The target is the ubiquitin-like protease family profile domain-containing protein from Dichomitus squalens, possibly one domain of a longer chain.

Target sequence: MAGEHSIYLASYDNAPRSNQDARFHWALLIAPKGAGTDSVMTTRMYHATKKGDHWTFEHRRVESVRSPLMLGRIHFADIDEDRLGDVGRALSDPSLLRLQEEDWDCGMWARDAIAALGRRGWLRAKRWSVTEREINGLFKFAEQFSEKLAHGRTPVGFNKLPPTKRYTGSRQ

Starting binder sequence: SELDRLIRLFRRFIRLVRRSGKFNASKALEAEAMRDEFLALAERNGDSRLARYADRLYNSYIREYQEYRRRRR

Co-folded model of the target and the binder:
């Protein structure tokens, strides 16, 4: 039986100094379904990140449950294990880096990345479809969750899962 | 050596980020990635001393970043 992986939209606190700086940094995390705090390097992180003045795509293994930088994560879909190679290749596509667009950032990368995976039919979402129109709902949900966490005192502990919620569409 | 070069680059990066006074998630995640890359390479070369030093440098930086976040709330 092929295993399942969960895909998350994860937020990191930028602690911006001005309204011109993005409030959060966004990344996609893919991990085996049910992965706990004792999982070691089983989570893959994908994001556009800024090194110096240049945006670049980064993919690496991480222990997402142990990152002191993460605010929380939104579980929004599942992926079959045999599809992970295709997903990784799609996310690494340089066309997702829209470097010539003014004010482009990691959040826009994440939106485009999720939309690209959704167009391929690789994401199993509960009670919603992963389309460009519906992705705005996911991000609004994730931003509200992340705002609450950023104002709290609860950083991720060494032996605790990060704050996690599941997105099941804009309807209850 | 490659390890010595990498630890010098990591130290320089951390120093520059500290002097700028601009902590953000991208820079902190970059520091984490550099530490992880260095630790993997050090393990392949059997150099636990430099690996421990890199880890201590990263943890010191992260402590400062978390304190910065607390003050900005």
């Amino acid at each position: 039986m092929a295993g399942e992986h969960s895909i998350y939209l994860a937020s990191y606190d930028n602690a911006p100094r001005s309204n011109q700086d993005a409030r959060f940094h966004w990344a996609l995390l893919i991990a085996p379904k049910g992965a706990g705090t004792d999982s070691v390097m089983t989570t893959r992180m994908y994001h556009a990140t800024k090194k110096g003045d240049h945006w670049t795509f980064e993919h690496r293994r991480v222990e997402s449950v142990r990152s002191p930088l993460m605010l929380g994560r939104i579980h929004f879909a599942d992926i079959d294990e045999d599809r992970l190679g295709d997903v990784g290749r799609a996310l690494s596509d340089p066309s997702l880096l829209r470097l010539q667009e003014e004010d482009w950032d990691c959040g826009m990368w994440a939106r485009d990345a999720i939309a690209a995976l959704g167009r391929r039919g690789w994401l199993r979402a509960k009670r919603w479809s992963v389309t460009e129109r519906e992705i705005n709902g996911l991000f609004k949900f994730a931003e509200q969750f992340s705002e609450k966490l950023a104002h709290g005192r609860t950083p991720v502990g060494f032996n605790k899962l990060p704050p996690t919620k599941r997105y099941t569409g804009s309807r209850q | 050596s490659e390890l010595d070069r990498l630890i010098r680059l990591f130290r320089r990066f951390i120093r520059l980020v500290r002097r700028s006074g601009k902590f953000n998630a991208s820079k902190a995640l970059e520091a984490e990635a550099m530490r992880d890359e260095f630790l993997a390479l050090a393990e392949r070369n059997g150099d636990s001393r430099l690996a421990r030093y890199a880890d201590r440098l990263y943890n010191s930086y992260i402590r400062e970043y978390q304190e910065y976040r607390r003050r900005r709330r």

Everything below, both the shapes of the complexes and the verdicts on binding, comes from computed models and the scores given to their interfaces, not from measurements at the bench.

The first round tried Q66T/R72E/R73W, all near the end of the binder. On helix 3, Q66 hydrogen-bonded to the backbone of the target's P68 and R72 packed against the target's R17. In the loop beyond, R73 sat near the target's R153, a like charge. Introducing Q66T/R72E/R73W was predicted to lower binding to the target, so the working design stayed as it was. T66 made no lasting contact, E72 still lay against R17, and W73 found H151. The binder's Y68 also lost its hydrogen bond to the backbone of A15. Perhaps the lost polar contacts cost more than the tryptophan gained, but the three mutations can't be separated.

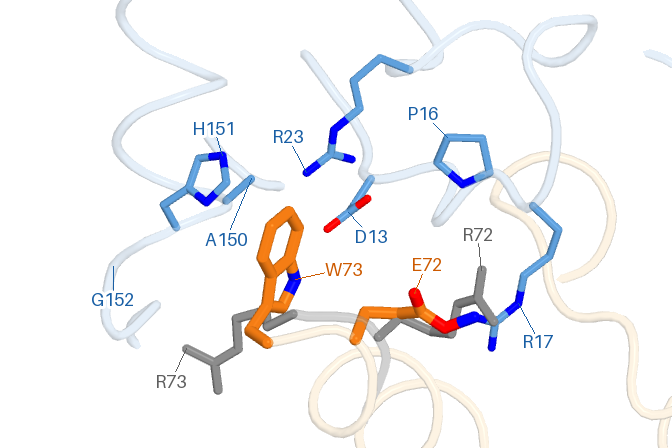
The mutations R73W and R72E near the target's R17, A150 and H151, with the old side chains in gray, the new ones in orange and the target's residues in blue. Only one of the repeated predictions is pictured each time, with dashes for its possible hydrogen bonds; only those that persist from model to model count as bonds in the text.

Round two was Y68A/R69Q/R72N, again on helix 3. Y68 packed on the target's A15 and hydrogen-bonded to its backbone, R69 formed a salt bridge with D13, and R72 leaned on R17. The predicted consequence of Y68A/R69Q/R72N was weakened binding, and none of it was kept. A68 hardly reached A15. Q69 held on to D13 through a hydrogen bond to its backbone, but without a charge it could no longer form the salt bridge. N72 moved to P16. A plausible reading is that smaller and uncharged side chains gripped this edge less well.

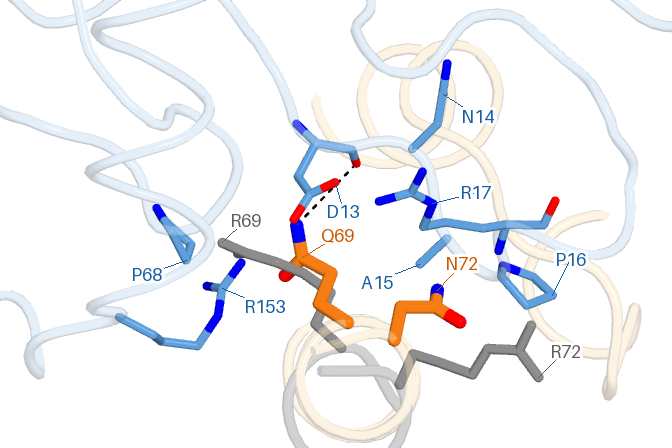
The mutations R69Q and R72N beside the target's D13, P16 and R17.

The next round paired L29E with R73P. L29, on helix 2, packed among the target's Y12, H25, M45 and L69, while its backbone hydrogen-bonded to R60. R73 was still near R153. Here's the takeaway for L29E/R73P: predicted binding deteriorated, and by a large margin, so the working design was unchanged. The model placed the complex too uncertainly for new contacts to be read. A likely reason is that a charged glutamate suits a largely greasy pocket poorly, though the proline may have contributed.

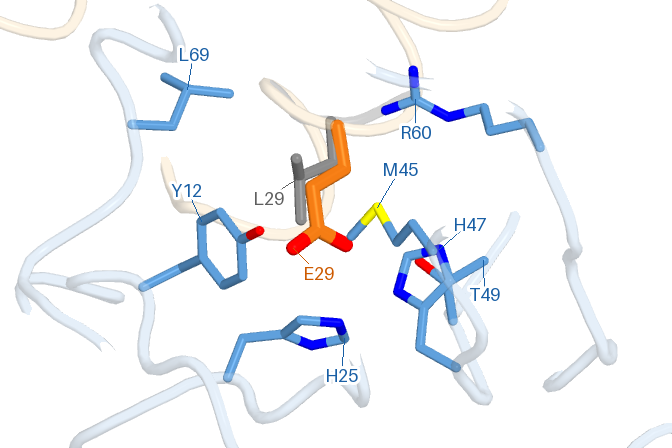
The mutation L29E, laid onto the earlier design's pose, among the target's Y12, H25, M45 and L69.

Round four changed two neighbors on helix 2, E32Q/A33Y. E32 formed a salt bridge with the target's R60, and the small A33 packed against the same arginine. For the E32Q/A33Y variant, we'd expect binding to be much weaker than the working design's, which therefore carried on unaltered. Again the pose was too unsure to give contacts. Glutamine can't pair with R60 by charge, and tyrosine is far bulkier than alanine. Either could have hurt, and this round doesn't tell us which.

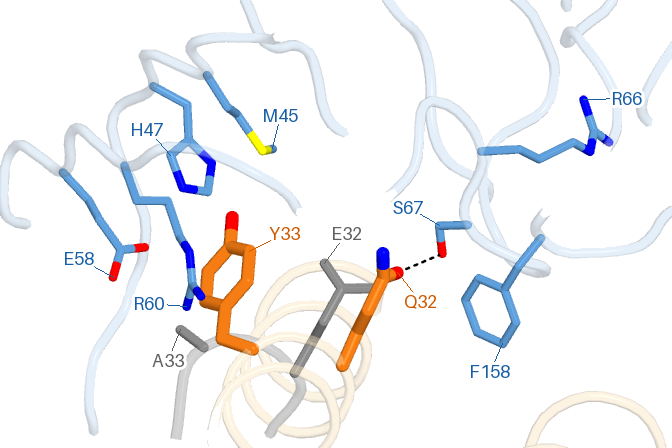
The mutations E32Q and A33Y near the target's R60, E58 and S67.

K22M/N24H/E30D came next. K22, in the loop before helix 2, packed on the target's R17. N24 only grazed N14, and E30, on helix 2, came only loosely near K50 and K51. Against the target, K22M/N24H/E30D was predicted to make for a far worse binder, and it was set aside. M22 still packed on R17 and H24 still only brushed N14. D30 gained a salt bridge with K51 but also sat near E58, another negative charge. Elsewhere, D36 lost its salt bridge with R60 and Y68 its hydrogen bond to A15. Those losses may outweigh the new salt bridge, though the contacts don't show which mutation caused them.

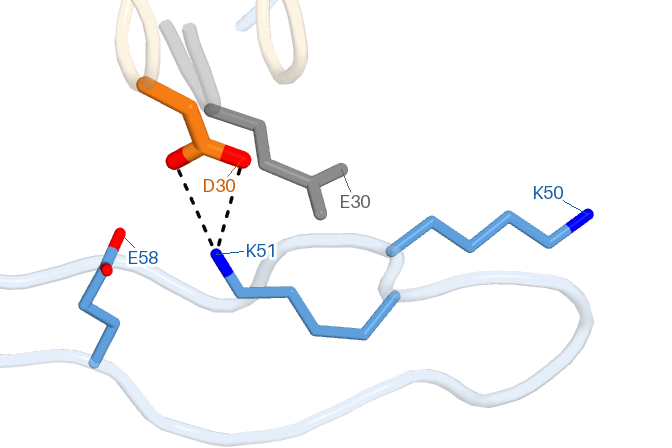
The mutation E30D facing the target's K50, K51 and E58.

In round six it was K22F/L29M that was evaluated. K22 packed on R17, and L29 filled the space between Y12, H25, M45 and L69. The resulting binder was predicted to be a much looser binder of the target than the working design, which stayed in place. No trustworthy pose emerged. Methionine is greasy too, so polarity can't explain this result at position 29; the contacts leave it open, and K22F may share the blame.

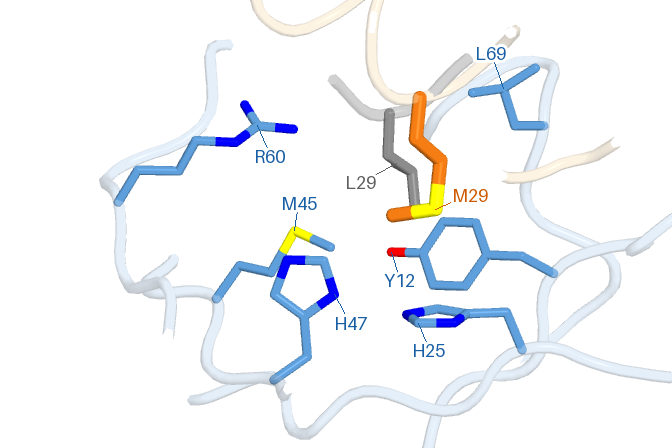
The mutation L29M near the target's Y12, H25, M45 and L69.

Round seven tested N24H/L29F. N24 again did little more than graze N14, while L29 held its place against Y12, H25, M45 and L69. Introducing N24H/L29F was predicted to lower binding sharply, so neither mutation was carried forward. The new contacts could not be read with confidence. Phenylalanine is greasy but larger than leucine, and may simply have been too big for the space, although H24 changed at the same time.

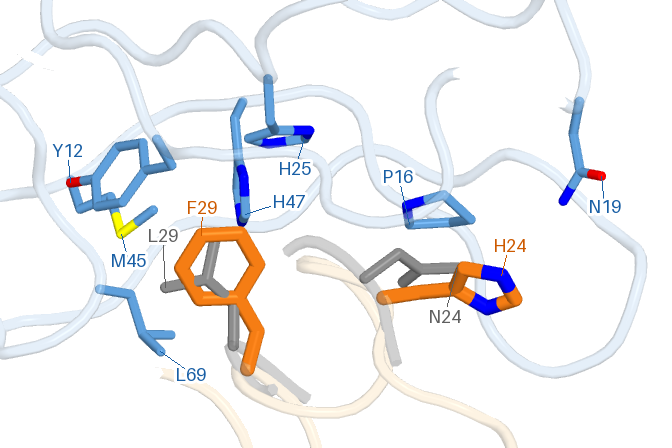
The mutations L29F and N24H near the target's Y12, H25, M45 and L69.

Then came L29M/A33W/R72Q. L29 had the same greasy surroundings as before, A33 packed on the target's R60, and R72 packed on R17. The predicted consequence of L29M/A33W/R72Q was severely weakened binding, and the working design remained the reference. Once more the model gave no dependable arrangement. Tryptophan is much larger than alanine, so crowding near R60 is a reasonable guess, but not one this combination can prove.

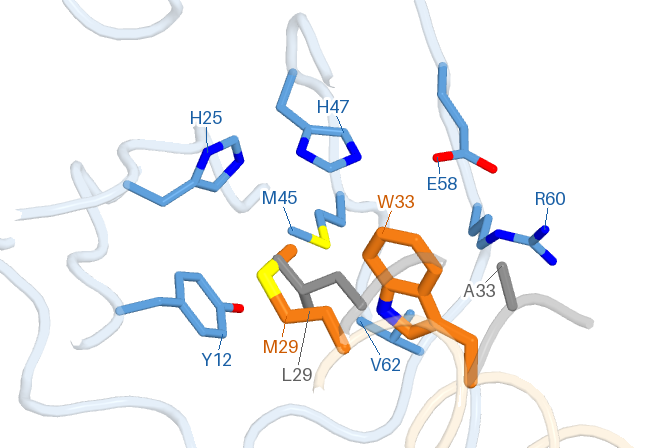
The mutations L29M and A33W near the target's M45, R60 and V62.

Round nine was E30R/R73T. E30 was loosely near the target's K50 and K51, and R73 was near R153. Here's the takeaway for E30R/R73T: binding was predicted to deteriorate, and the working design was kept. Neither R30 nor T73 made a lasting contact. The backbone of G21 gained a hydrogen bond to R17, but Q66 lost its own to P68. An arginine facing two lysines puts like charges together, which may explain why R30 failed to settle there.

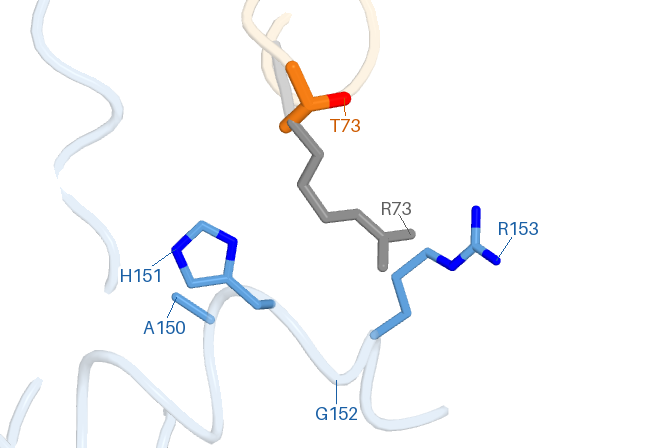
The mutation R73T near the target's A150, H151 and R153.

The next pair was A25F/L29E, both on helix 2. A25 packed on the target's Y12, N14 and H25, and its backbone hydrogen-bonded to N14. L29 sat in its usual greasy surroundings. For the A25F/L29E variant, we'd expect binding to be weaker than the working design's, so it went no further. F25 kept A25's neighbors and added L69, but lost the backbone hydrogen bond. E29 formed a salt bridge with R60 while coming close to E58, a like charge. The likely cost was the greasy packing given up at position 29, which the new salt bridge seems not to have repaid.

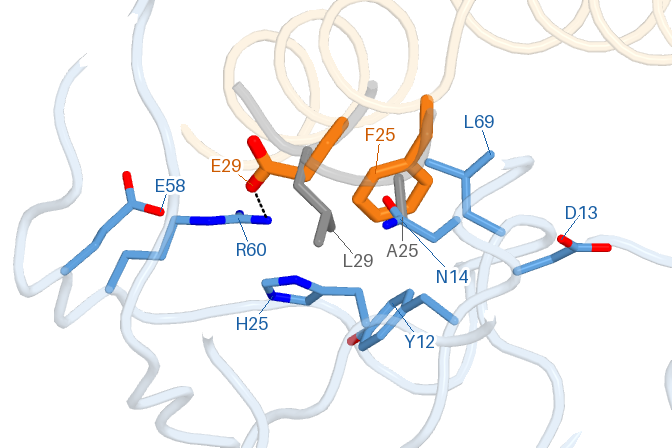
The mutations L29E and A25F near the target's Y12, H25, E58 and R60.

Round eleven combined N24S with Y65R. N24 barely met N14, and Y65, on helix 3, hydrogen-bonded to the backbone of D13 and packed on L69. Against the target, N24S/Y65R was predicted to make for a better binder, and both mutations entered the working design. R65 kept both of tyrosine's contacts. Nearby, S26 gained a hydrogen bond to the backbone of K50, and E32 now packed on L69. Q66's hydrogen bond to P68 disappeared, so that contact seems dispensable. An arginine near the negatively charged D13 is a sensible match, though N24S may also have helped.

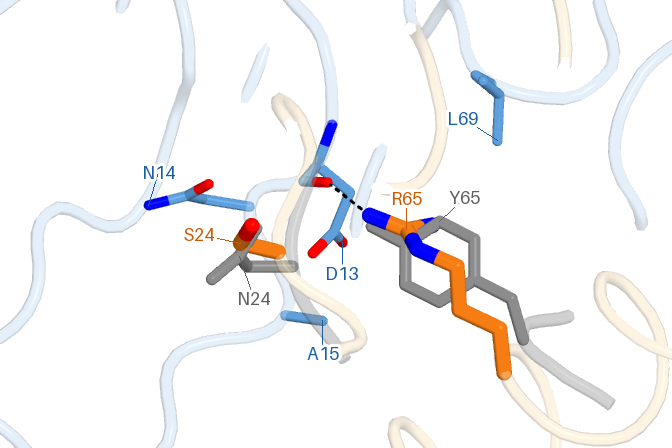
The mutations Y65R and N24S near the target's D13, N14 and L69.

From this new working design, round twelve evaluated R15D/N59A/I62A. R15, on helix 1, and N59, on helix 3, had no lasting contact with the target, whereas I62 packed on P68 and L69. The result was predicted to be a looser binder of the target than the working design, which was left alone. D15 and A59 still touched nothing steadily, and A62 just grazed P68. The shrunken greasy side chain at position 62 is the likeliest cause, since it was the only one of the three with contacts to lose.

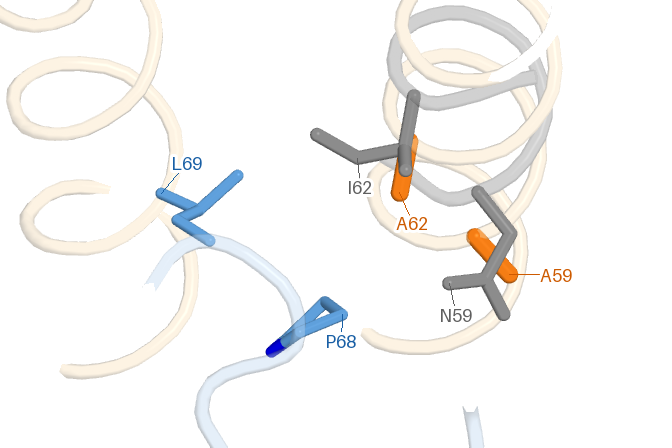
The mutations I62A and N59A near the target's P68 and L69.

D36F/Y58F/R65M followed. D36, on helix 2, formed a salt bridge with R60. On helix 3, Y58 packed on P68, and R65 held the backbone of D13 and packed on L69. Introducing D36F/Y58F/R65M was predicted to lower binding by a large margin, and the mutations were dropped. The modelled pose was too doubtful to describe. Two charged side chains became greasy, which probably cost polar contacts with R60 and D13, but their separate shares are unknown.

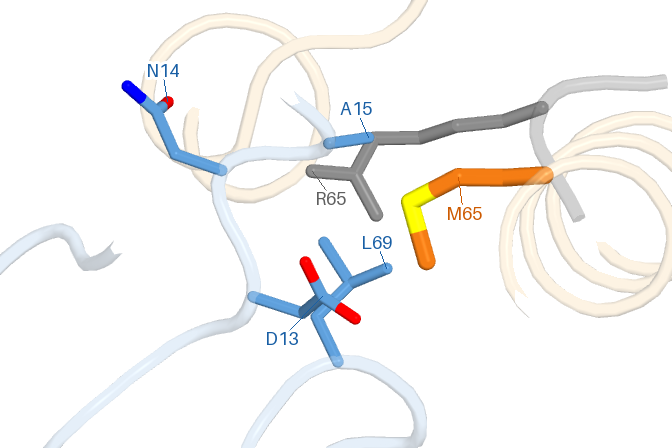
The mutation R65M near the target's D13, A15 and L69.

Round fourteen returned to helix 2 with A25T/A33E. A25 packed on N14 and H25, with its backbone hydrogen-bonded to N14, and A33 packed on R60. The predicted consequence of A25T/A33E was greatly weakened binding, so both alanines stayed. T25 made hydrogen bonds to N14 and to the backbone of D13, and E33 still packed on R60 without forming a salt bridge. Meanwhile S26 lost its contacts with T49 and K50, and E32 left L69. The added polar groups may have disturbed these neighbors more than they helped.

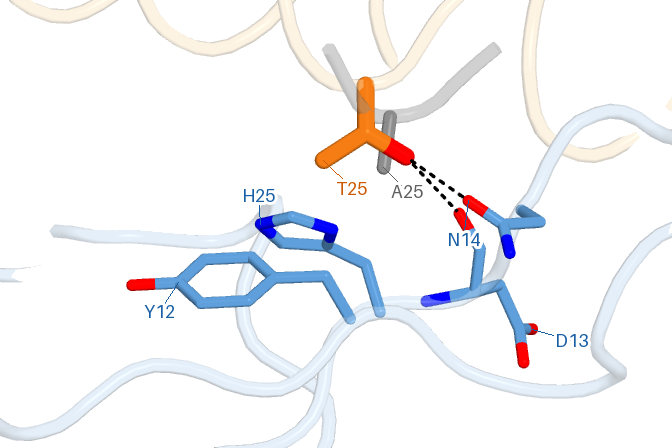
The mutation A25T near the target's Y12, D13, N14 and H25.

Round fifteen was K22D/E43R/N59A. In the working design, none of K22, E43 (on helix 2) or N59 had a lasting contact with the target. Here's the takeaway for K22D/E43R/N59A: binding was predicted to improve, and all three were carried forward. D22 and A59 still touched nothing steadily, but R43 formed a salt bridge with the target's E63. D36 also drew near E63, hydrogen-bonding to its backbone despite the like charge. Swapping a negative side chain for a positive one near E63 is the most natural explanation, though the other two mutations can't be excluded.

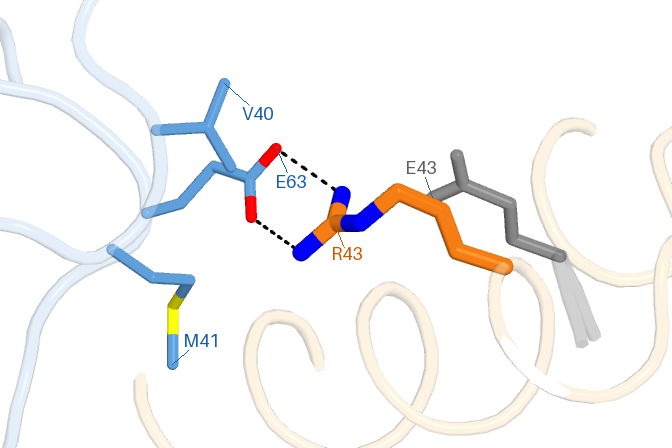
The mutation E43R near the target's V40, M41 and E63.

That was the last round, and its design is the best overall. It carries K22D, N24S, E43R, N59A and Y65R, and is predicted to bind far better than the starting design.

Final binder sequence: SELDRLIRLFRRFIRLVRRSGDFSASKALEAEAMRDEFLALARRNGDSRLARYADRLYASYIRERQEYRRRRR

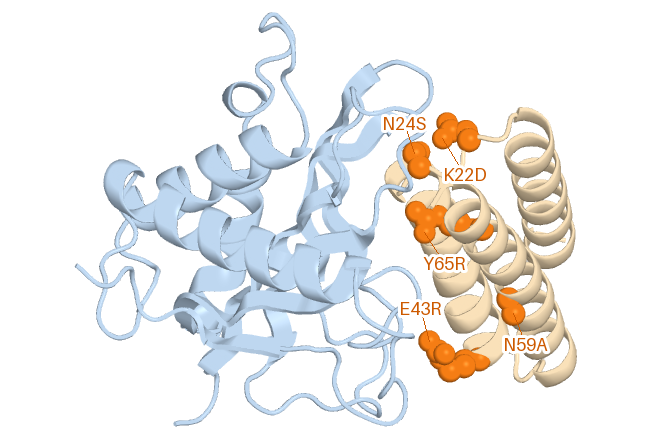
The whole final complex, with the target in pale blue, the binder in pale orange and the side chains that differ from the start as orange spheres.

What, then, does this target want from a binder? The predictions favor a greasy core that fits closely. L29 belongs among Y12, H25, M45 and L69: glutamate, methionine and phenylalanine all appeared there only in losing designs, so being greasy isn't enough. I62 should keep its bulk against P68 and L69. Positions 25 and 33 seem to want small alanines, since every replacement tried fared worse, though always alongside other mutations.

Around that core, the predictions favor matching charges. E32 and D36 suit the target's R60, R43 suits E63, and R65 and R69 suit the ground around D13. Y68 is best left against A15, and R72 and R73 are safer unchanged, as no replacement of either appeared in a winning design. Position 30 fared poorly as either aspartate or arginine. Positions 22 and 59 look more forgiving: K22D and N59A were both part of an improvement. What to avoid is charge in the greasy pocket, bulk where alanine sits, and the loss of charged partners for R60 and D13. Where mutations came together, these remain leads to test one at a time.